The surface our binder covers is a patch of short helical stretches and loops on subunit IIA of a PTS sugar transporter from Mycoplasmatota. It offers greasy side chains, a pair of glycines and a scattering of charges. The binder is a nanobody, numbered straight along its sequence rather than by an antibody scheme. Every structure and binding effect here is a prediction, and may be mistaken.

Here is the target: MNKFTWIFLNIITFGILKLVATRKAKRISSQINHELIKSEKLPFDLDQLINILGGLENIQTTQATLNMIKINVVDKTKVNQDQIKSRLKINGIMWASHDLSLVCGDYASSLSEQINQLKNR

And here is the starting nanobody: QVQLVESGGGLVQAGGTLKLSCAASGSLSSFYQLAWYRQAPGKQRELVASIRGQSYTNYADSVKGRFTISKDNAENTLYLRMNSLKPEDTAVYYCKADRFEGGKRESYWGQGTQVTVSS

Modelled complex:
């Protein structure tokens, strides 16, 4: 067997493996970023929040800013405000009429999007 | 998945008092609404009392001032204290719990406990 043929085959094989590994790493990095945005952004179970707010039908609309979510509710008496603090660890709670504003972390937009997706299904 | 078991029913004379209990197999605090219903023979099941949110209670007109709904989250138990009982309070009493679960509202019912009020 020719030394140059053997060396050439090894260079081509390693080049192909590097290309495949680079493509796989890029796909994995993209998937990890997407899943981190999607799954890591809520520090609590979404169902838990919905139940604390009196069920999905008690939530009309949500709007997010940088670190706050504003939730319009049908009936304020259905909201378990003590559990917002104790179970969700959210201490910034403000009411304006039927609008509940929660000071939350950088997950406010993800939370609003997930609630709106449940409402539209 | 969640079981509700009522107890505390029985036979009592008019004017008497009973306390019903509803034990939950899961966390009672996970429900956004808890209620007592009753069904007399030949009648439709009707709401007696409900508790929702932090402590908002509602009562049927026929039991206001006589019945009190309460809950103990630590004991996972819903209560109905019934004072000044009347023969028309004779019914099977059921507890109900509602929560959002897996994309939809789920309702859980107990098996019921008989309350009989003699005149």
């Amino acid at each position: 067997m020719n030394k140059f043929t053997w060396i050439f085959l090894n260079i081509i094989t390693f080049g192909i493996l590097k290309l495949v590994a680079t493509r796989k790493a890029k796909r994995i990095s993209s998937q990890i970023n997407h899943e981190l945005i999607k799954s890591e952004k809520l520090p609590f179970d979404l169902d838990q929040l919905i139940n604390i707010l009196g069920g999905l039908e008690n939530i009309q609309t949500t709007q997010a800013t940088l670190n706050m979510i504003k939730i319009n509710v049908v009936d304020k008496t259905k909201v378990n405000q003590d559990q917002i603090k104790s179970r969700l660890k959210i201490n910034g709670i403000m009411w304006a009429s039927h609008d509940l504003s929660l000071v939350c972390g950088d997950y406010a937009s993800s939370l609003s999007e997930q609630i709106n997706q449940l409402k539209n299904r | 998945q969640v079981q509700l078991v009522e107890s505390g029913g029985g036979l009592v004379q008019a004017g008497g008092t009973l306390k019903l209990s509803c034990a939950a197999s899961g966390s009672l605090s996970s429900f956004y609404q808890l209620a007592w219903y009753r069904q007399a023979p030949g009648k439709q099941r009707e709401l007696v009392a409900s508790i929702r949110g932090q402590s908002y209670t509602n009562y049927a007109d026929s039991v206001k001032g006589r019945f009190t709904i309460s809950k103990d989250n630590a004991e996972n138990t819903l209560y109905l204290r019934m004072n000044s009982l009347k023969p028309e309070d004779t019914a099977v009493y059921y507890c109900k719990a509602d929560r959002f679960e897996g994309g939809k509202r789920e309702s859980y019912w107990g098996q019921g406990t008989q309350v009989t009020v003699s005149s």

At the outset, the binder's CDR3 loop lies against the target's Asp47, Ile50, Asn51, Leu56 and Leu118. Its CDR1 meets Asn51, Gly54, Gly55 and Arg87, and its CDR2 runs alongside the stretch from Thr77 to Asp82. Every mutation is made in the nanobody, on the best design so far, which I'll call the working design.

We begin in CDR3, with tyrosine in place of Phe100. This variant's affinity probably rises above that of the starting design. The phenylalanine rests against the target's Asp47, Ile50, Leu56 and Leu118. Tyrosine keeps Ile50 and Leu56, trades the others for Gly55, and preserves a backbone hydrogen bond to Asn51. It also hydrogen-bonds to Glu57, so a ring with a polar tip seems to suit this greasy patch with its charged rim. We carry Tyr100 forward.

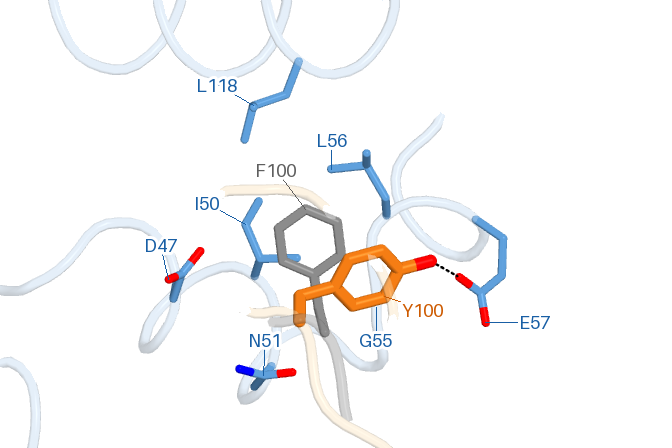
Tyrosine in place of Phe100 near the target's Ile50, Leu56 and Glu57, with the old side chain gray, the new one orange and target residues blue. In every panel, a dashed line is a polar contact in that particular model; the discussion ignores those that don't recur across predictions.

Glutamine in place of Tyr100, together with alanine in place of Gly103, produces much looser predicted binding than the working design. The nanobody no longer has a reliable placement. Glutamine gives up the ring that covers Ile50 and Leu56, and alanine may disturb the backbone that bonds to the target's Asp47. Either could be responsible, and we keep neither.

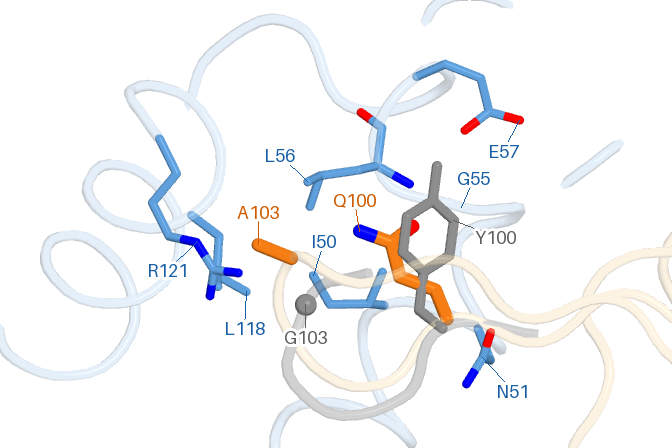
Glutamine in place of Tyr100 and alanine in place of Gly103, laid onto the earlier pose near the target's Ile50, Leu56 and Arg121.

Over in CDR2, we have histidine in place of Gln54, and computed affinity decreases. The glutamine bonds backbone to backbone with the target's Thr77 and Val79, and also reaches Gln81 and Asp82. Histidine retains only a hydrogen bond to Asp82, while the binder's Ser55 and Tyr56 lose their backbone bonds to Thr77. The stiffer ring may push the loop out of line, so glutamine stays.

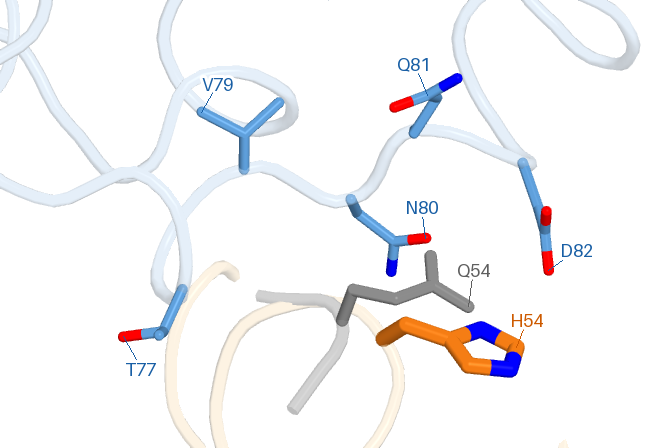
Histidine in place of Gln54, beside the target's Thr77, Val79 and Asp82.

Consider alanine in place of Tyr32, in CDR1. Predicted affinity is sharply lowered, and no dependable bound arrangement emerges. The tyrosine lies over the target's Asn51, Gly54 and Gly55. Glycines leave backbone exposed for a flat ring to rest on, and a methyl group presumably cannot cover it. We keep the tyrosine.

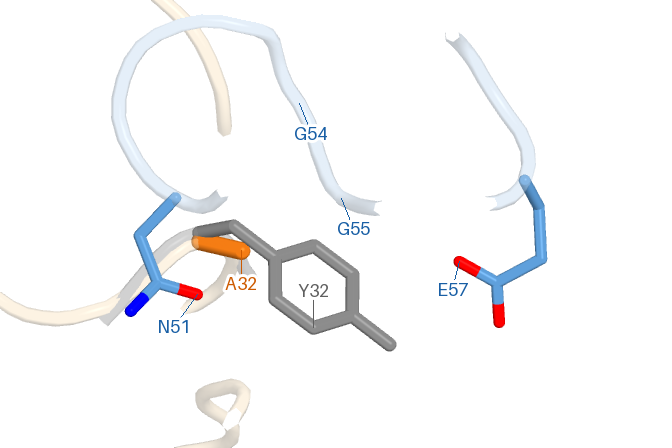
Alanine in place of Tyr32, with the target's Asn51, Gly54 and Gly55.

For serine in place of Gln54 with glycine in place of Ser55, the prediction is impaired binding. The new serine bonds to the target's Thr77 backbone, but the backbone-to-backbone pairing with Thr77 and Val79 goes, as do the contacts with Gln81 and Asp82. The new glycine holds nothing steadily. Added flexibility may loosen the loop, though we cannot separate the mutations. The working design stands.

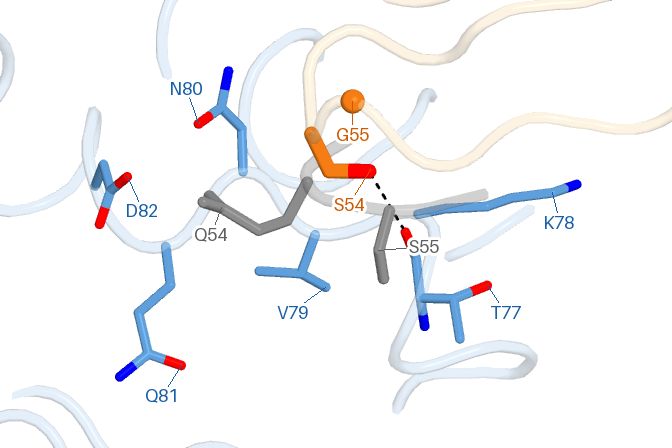
Serine in place of Gln54 and glycine in place of Ser55, along the target's Thr77 to Asp82.

With leucine in place of Ser29, in CDR1, affinity probably stays level. The serine only grazes the target's Gln83 and Arg87, whereas leucine leans against both and bonds to Arg87 through its backbone. Extra contact with such polar side chains apparently earns little, and serine remains.

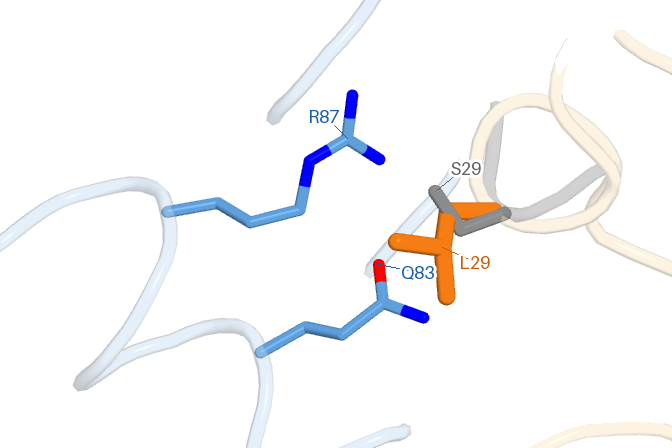
Leucine in place of Ser29, next to the target's Gln83 and Arg87.

Lysine in place of Arg105, in CDR3, produces equivalent binding in the model. Both side chains are positive, and both just brush the target's Glu57, which fits so small an effect. We stay with arginine.

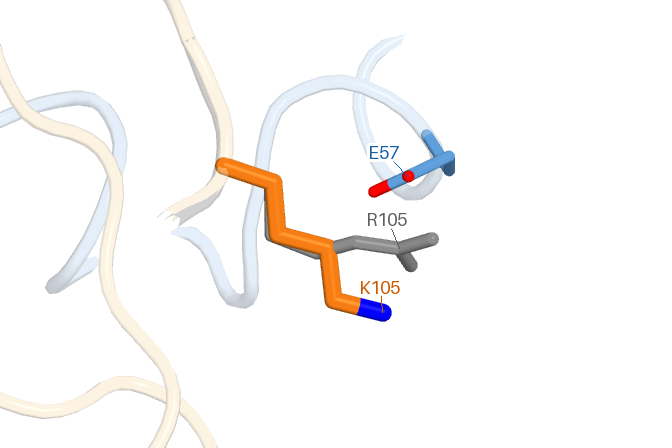
Lysine in place of Arg105, near the target's Glu57.

Next comes tyrosine in place of Arg99, also in CDR3, and predicted affinity falls steeply. Neither residue does more than skim the target's Asn51, so direct contact doesn't explain this. Elsewhere, the binder's Gly103 loses its bond to Asp47, and its Gln54 loses hold of Thr77 and Asp82. Perhaps the arginine supports the loop's shape, and we retain it.

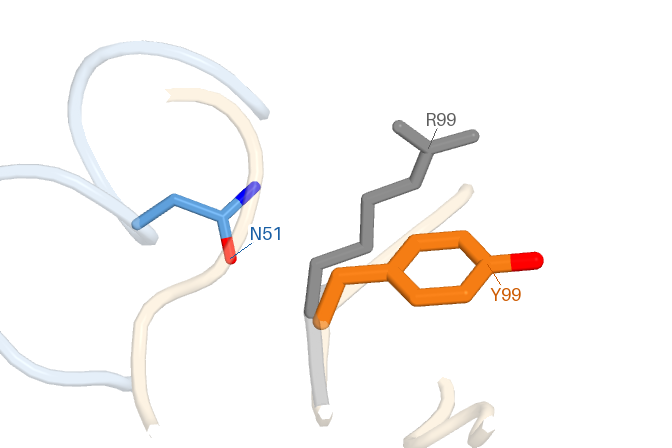
Tyrosine in place of Arg99, near the target's Asn51.

Now take isoleucine in place of Tyr32, along with alanine in place of Glu101. Modelled affinity is greatly lowered. Isoleucine still meets the target's Asn51 and Gly54 but misses Gly55, while position 101 hardly reaches Asp47 before or after. CDR2 shifts too, with the binder's Arg52 swapping its salt bridge from Glu57 to Asp75. Losing the flat ring would fit the earlier alanine result at 32, but the mutation at 101 may contribute. Both are dropped.

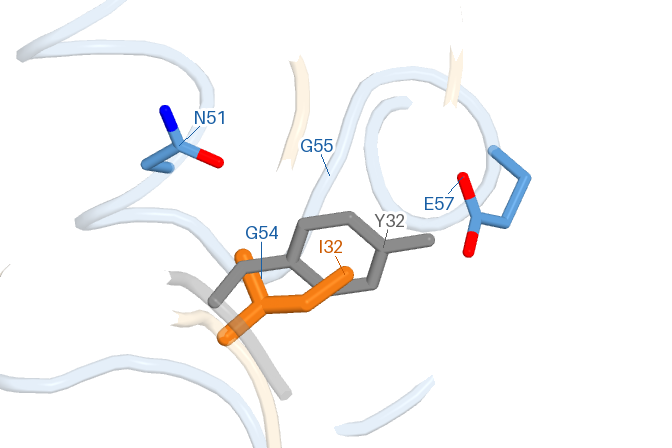
Isoleucine in place of Tyr32, with the target's Asn51, Gly54 and Gly55.

For alanine in place of Arg52 with serine in place of Gln54, both in CDR2, the prediction is greatly improved binding. The arginine forms a salt bridge with the target's Glu57, but it also presses against Lys78, positive against positive. Alanine removes both interactions. Serine gives up Gln81 and Asp82, yet keeps the backbone pairing with Thr77 and Val79. The binder's Tyr100 also loses its bond to Glu57, so that bond looks dispensable.

Relief of charge repulsion is a plausible explanation, especially as the same serine appeared in a design that fared worse. Still, neither mutation is tested alone, so the credit is shared. Both join Tyr100 in the working design.

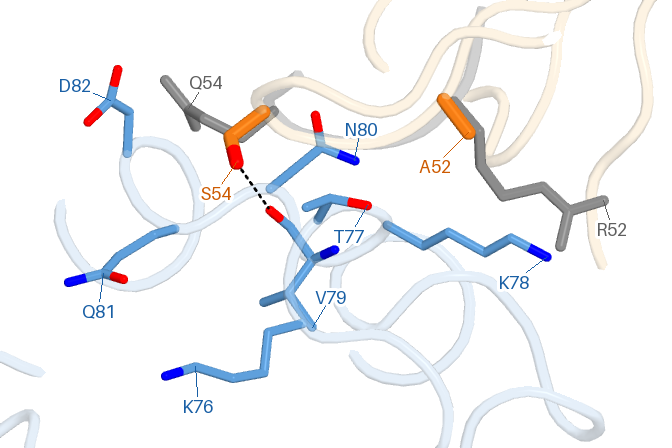
Alanine in place of Arg52 and serine in place of Gln54, beside the target's Thr77, Lys78 and Val79.

With arginine in place of Glu101, in CDR3, affinity probably sinks below that of the new working design. You might expect the target's Asp47 to welcome a positive charge, but arginine, like glutamate, scarcely reaches it. Meanwhile, the binder's Ser54 and Ser55 lose their backbone pairing with the target. The local contacts don't tell us why, and glutamate stays.

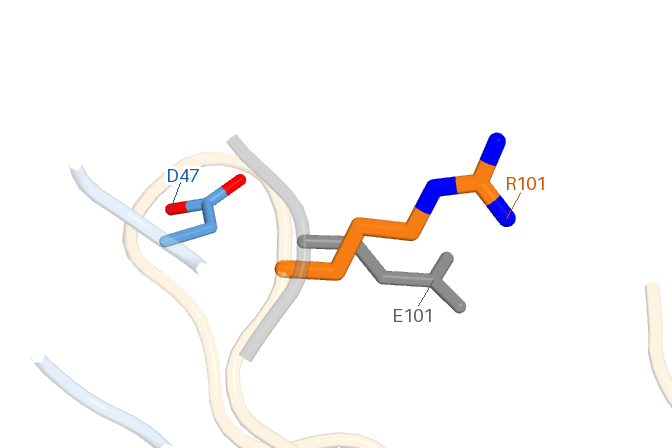
Arginine in place of Glu101, near the target's Asp47.

Leucine in place of Ser55, combined with arginine in place of Tyr100, produces far looser predicted binding, with no trustworthy position for the nanobody. Leucine adds bulk where the binder's backbone pairs with the target's Thr77, and arginine brings a charge to the site where the ring covers Ile50 and Leu56. Either might be disruptive, and neither goes forward.

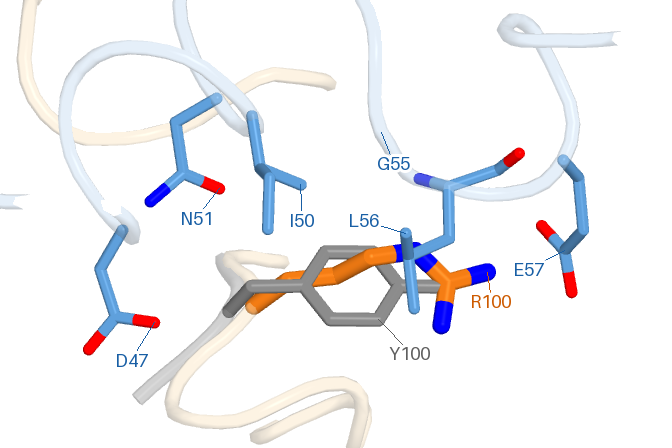
Arginine in place of Tyr100, laid onto the earlier pose near the target's Ile50, Gly55 and Leu56.

We turn to lysine in place of Gly103, and computed affinity drops heavily. The glycine's backbone bonds to the target's Asp47, whereas with lysine the whole complex becomes uncertain. This CDR3 turn may need glycine's flexibility or lack room for a side chain, which would also fit the earlier design carrying alanine here. Glycine remains.

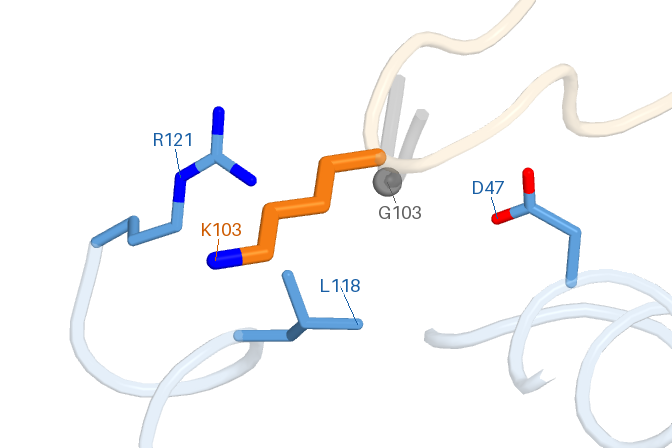
Lysine in place of Gly103, laid onto the earlier pose near the target's Asp47, Leu118 and Arg121.

Consider asparagine in place of Ser54. Predicted affinity is neither appreciably raised nor lowered. Asparagine preserves the backbone pairing with the target's Thr77 and Val79, and adds contact with Asn80 and a bond to the Gln81 backbone. The pairing seems to matter more than these extras, and we keep serine.

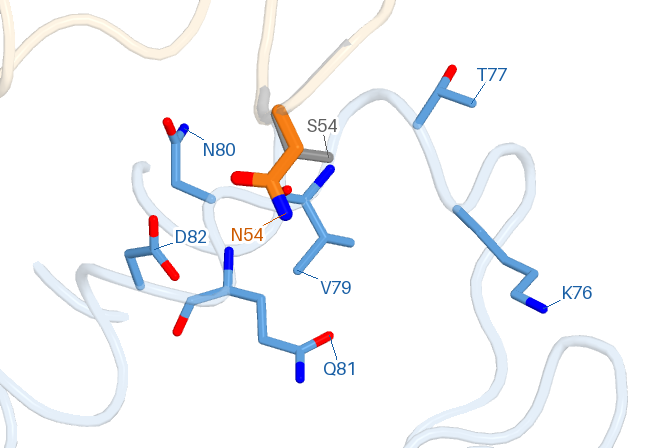
Asparagine in place of Ser54, beside the target's Thr77, Val79, Asn80 and Gln81.

For aspartate in place of Ser29, the prediction is essentially unaltered binding. Both residues bond to the target's Arg87 through their backbone. Aspartate also rests against Gln83, but makes no salt bridge with the arginine. As with leucine, the side chain appears to matter little, so serine stays.

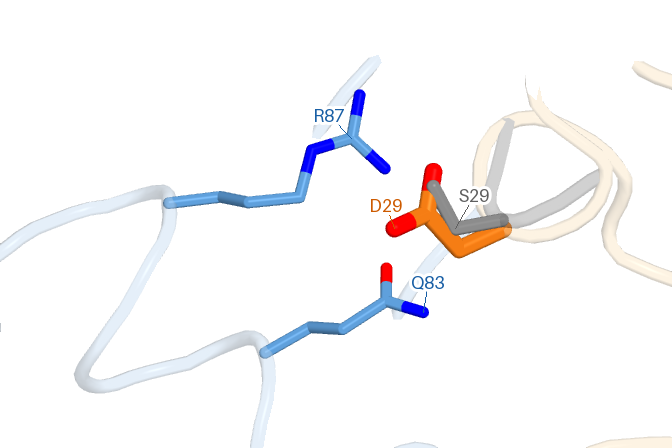
Aspartate in place of Ser29, next to the target's Gln83 and Arg87.

With serine in place of Gly53, in CDR2, affinity probably falls below that of the working design. The glycine sits lightly along the target's Thr77 to Asn80. Serine gains a backbone bond to Asn80, but the binder's Ser54 and Ser55 lose their backbone pairing with the target. That same trade appears in several weaker designs, suggesting a less favorable seating of the loop. We keep glycine.

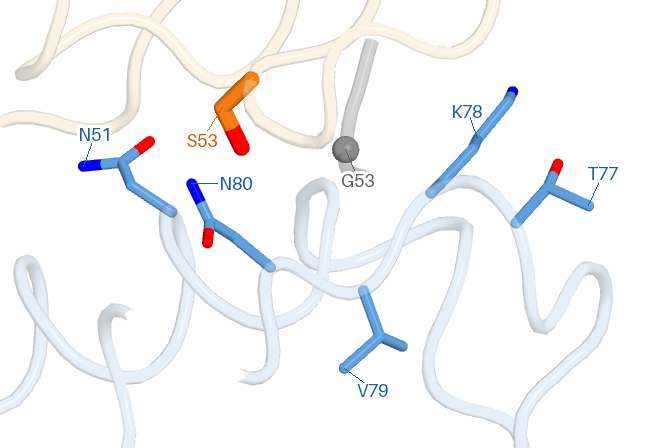
Serine in place of Gly53, near the target's Thr77, Lys78, Val79 and Asn80.

The best design overall therefore has alanine in place of Arg52, serine in place of Gln54 and tyrosine in place of Phe100. It is predicted to bind far better than the start, with a confidently modelled interface.

Here is its sequence: QVQLVESGGGLVQAGGTLKLSCAASGSLSSFYQLAWYRQAPGKQRELVASIAGSSYTNYADSVKGRFTISKDNAENTLYLRMNSLKPEDTAVYYCKADRYEGGKRESYWGQGTQVTVSS

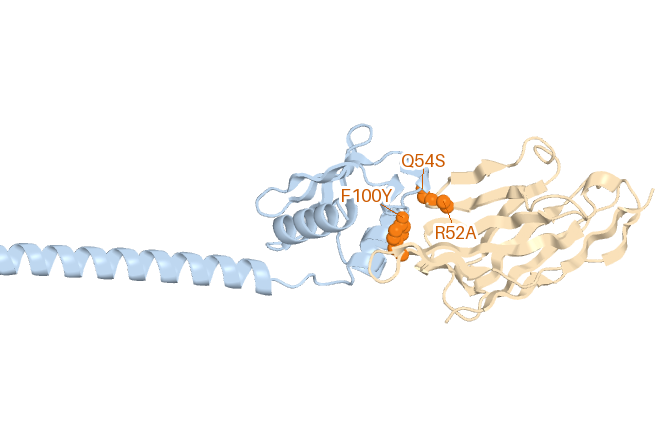
The final complex, with the target pale blue, the binder pale orange and the side chains that differ from the start as orange spheres.

So what does this target want? The predictions favor a tyrosine at binder position 32, covering the target's Asn51, Gly54 and Gly55, and another at 100, against Ile50, Gly55 and Leu56. They favor a CDR2 whose positions 54 to 56 pair their backbone with the target's around Thr77 and Val79, with glycine at 53, serine or asparagine at 54, and serine at 55. Alongside serine at 54, they prefer a small, neutral residue at 52. In CDR3, they favor the glycines at 102 and 103, whose backbones bond to Asp47, and keeping Arg99 and Glu101 despite their slight contact.

There is latitude at binder position 29, and lysine looks comparable to arginine at 105, although the final model gives that arginine a salt bridge with the target's Glu57. The predictions argue against giving up either aromatic ring, adding a side chain at 103 and, more tentatively, crowding the target's Lys78 with positive charge. They also discourage gaining a hydrogen bond at the cost of the CDR2 backbone pairing.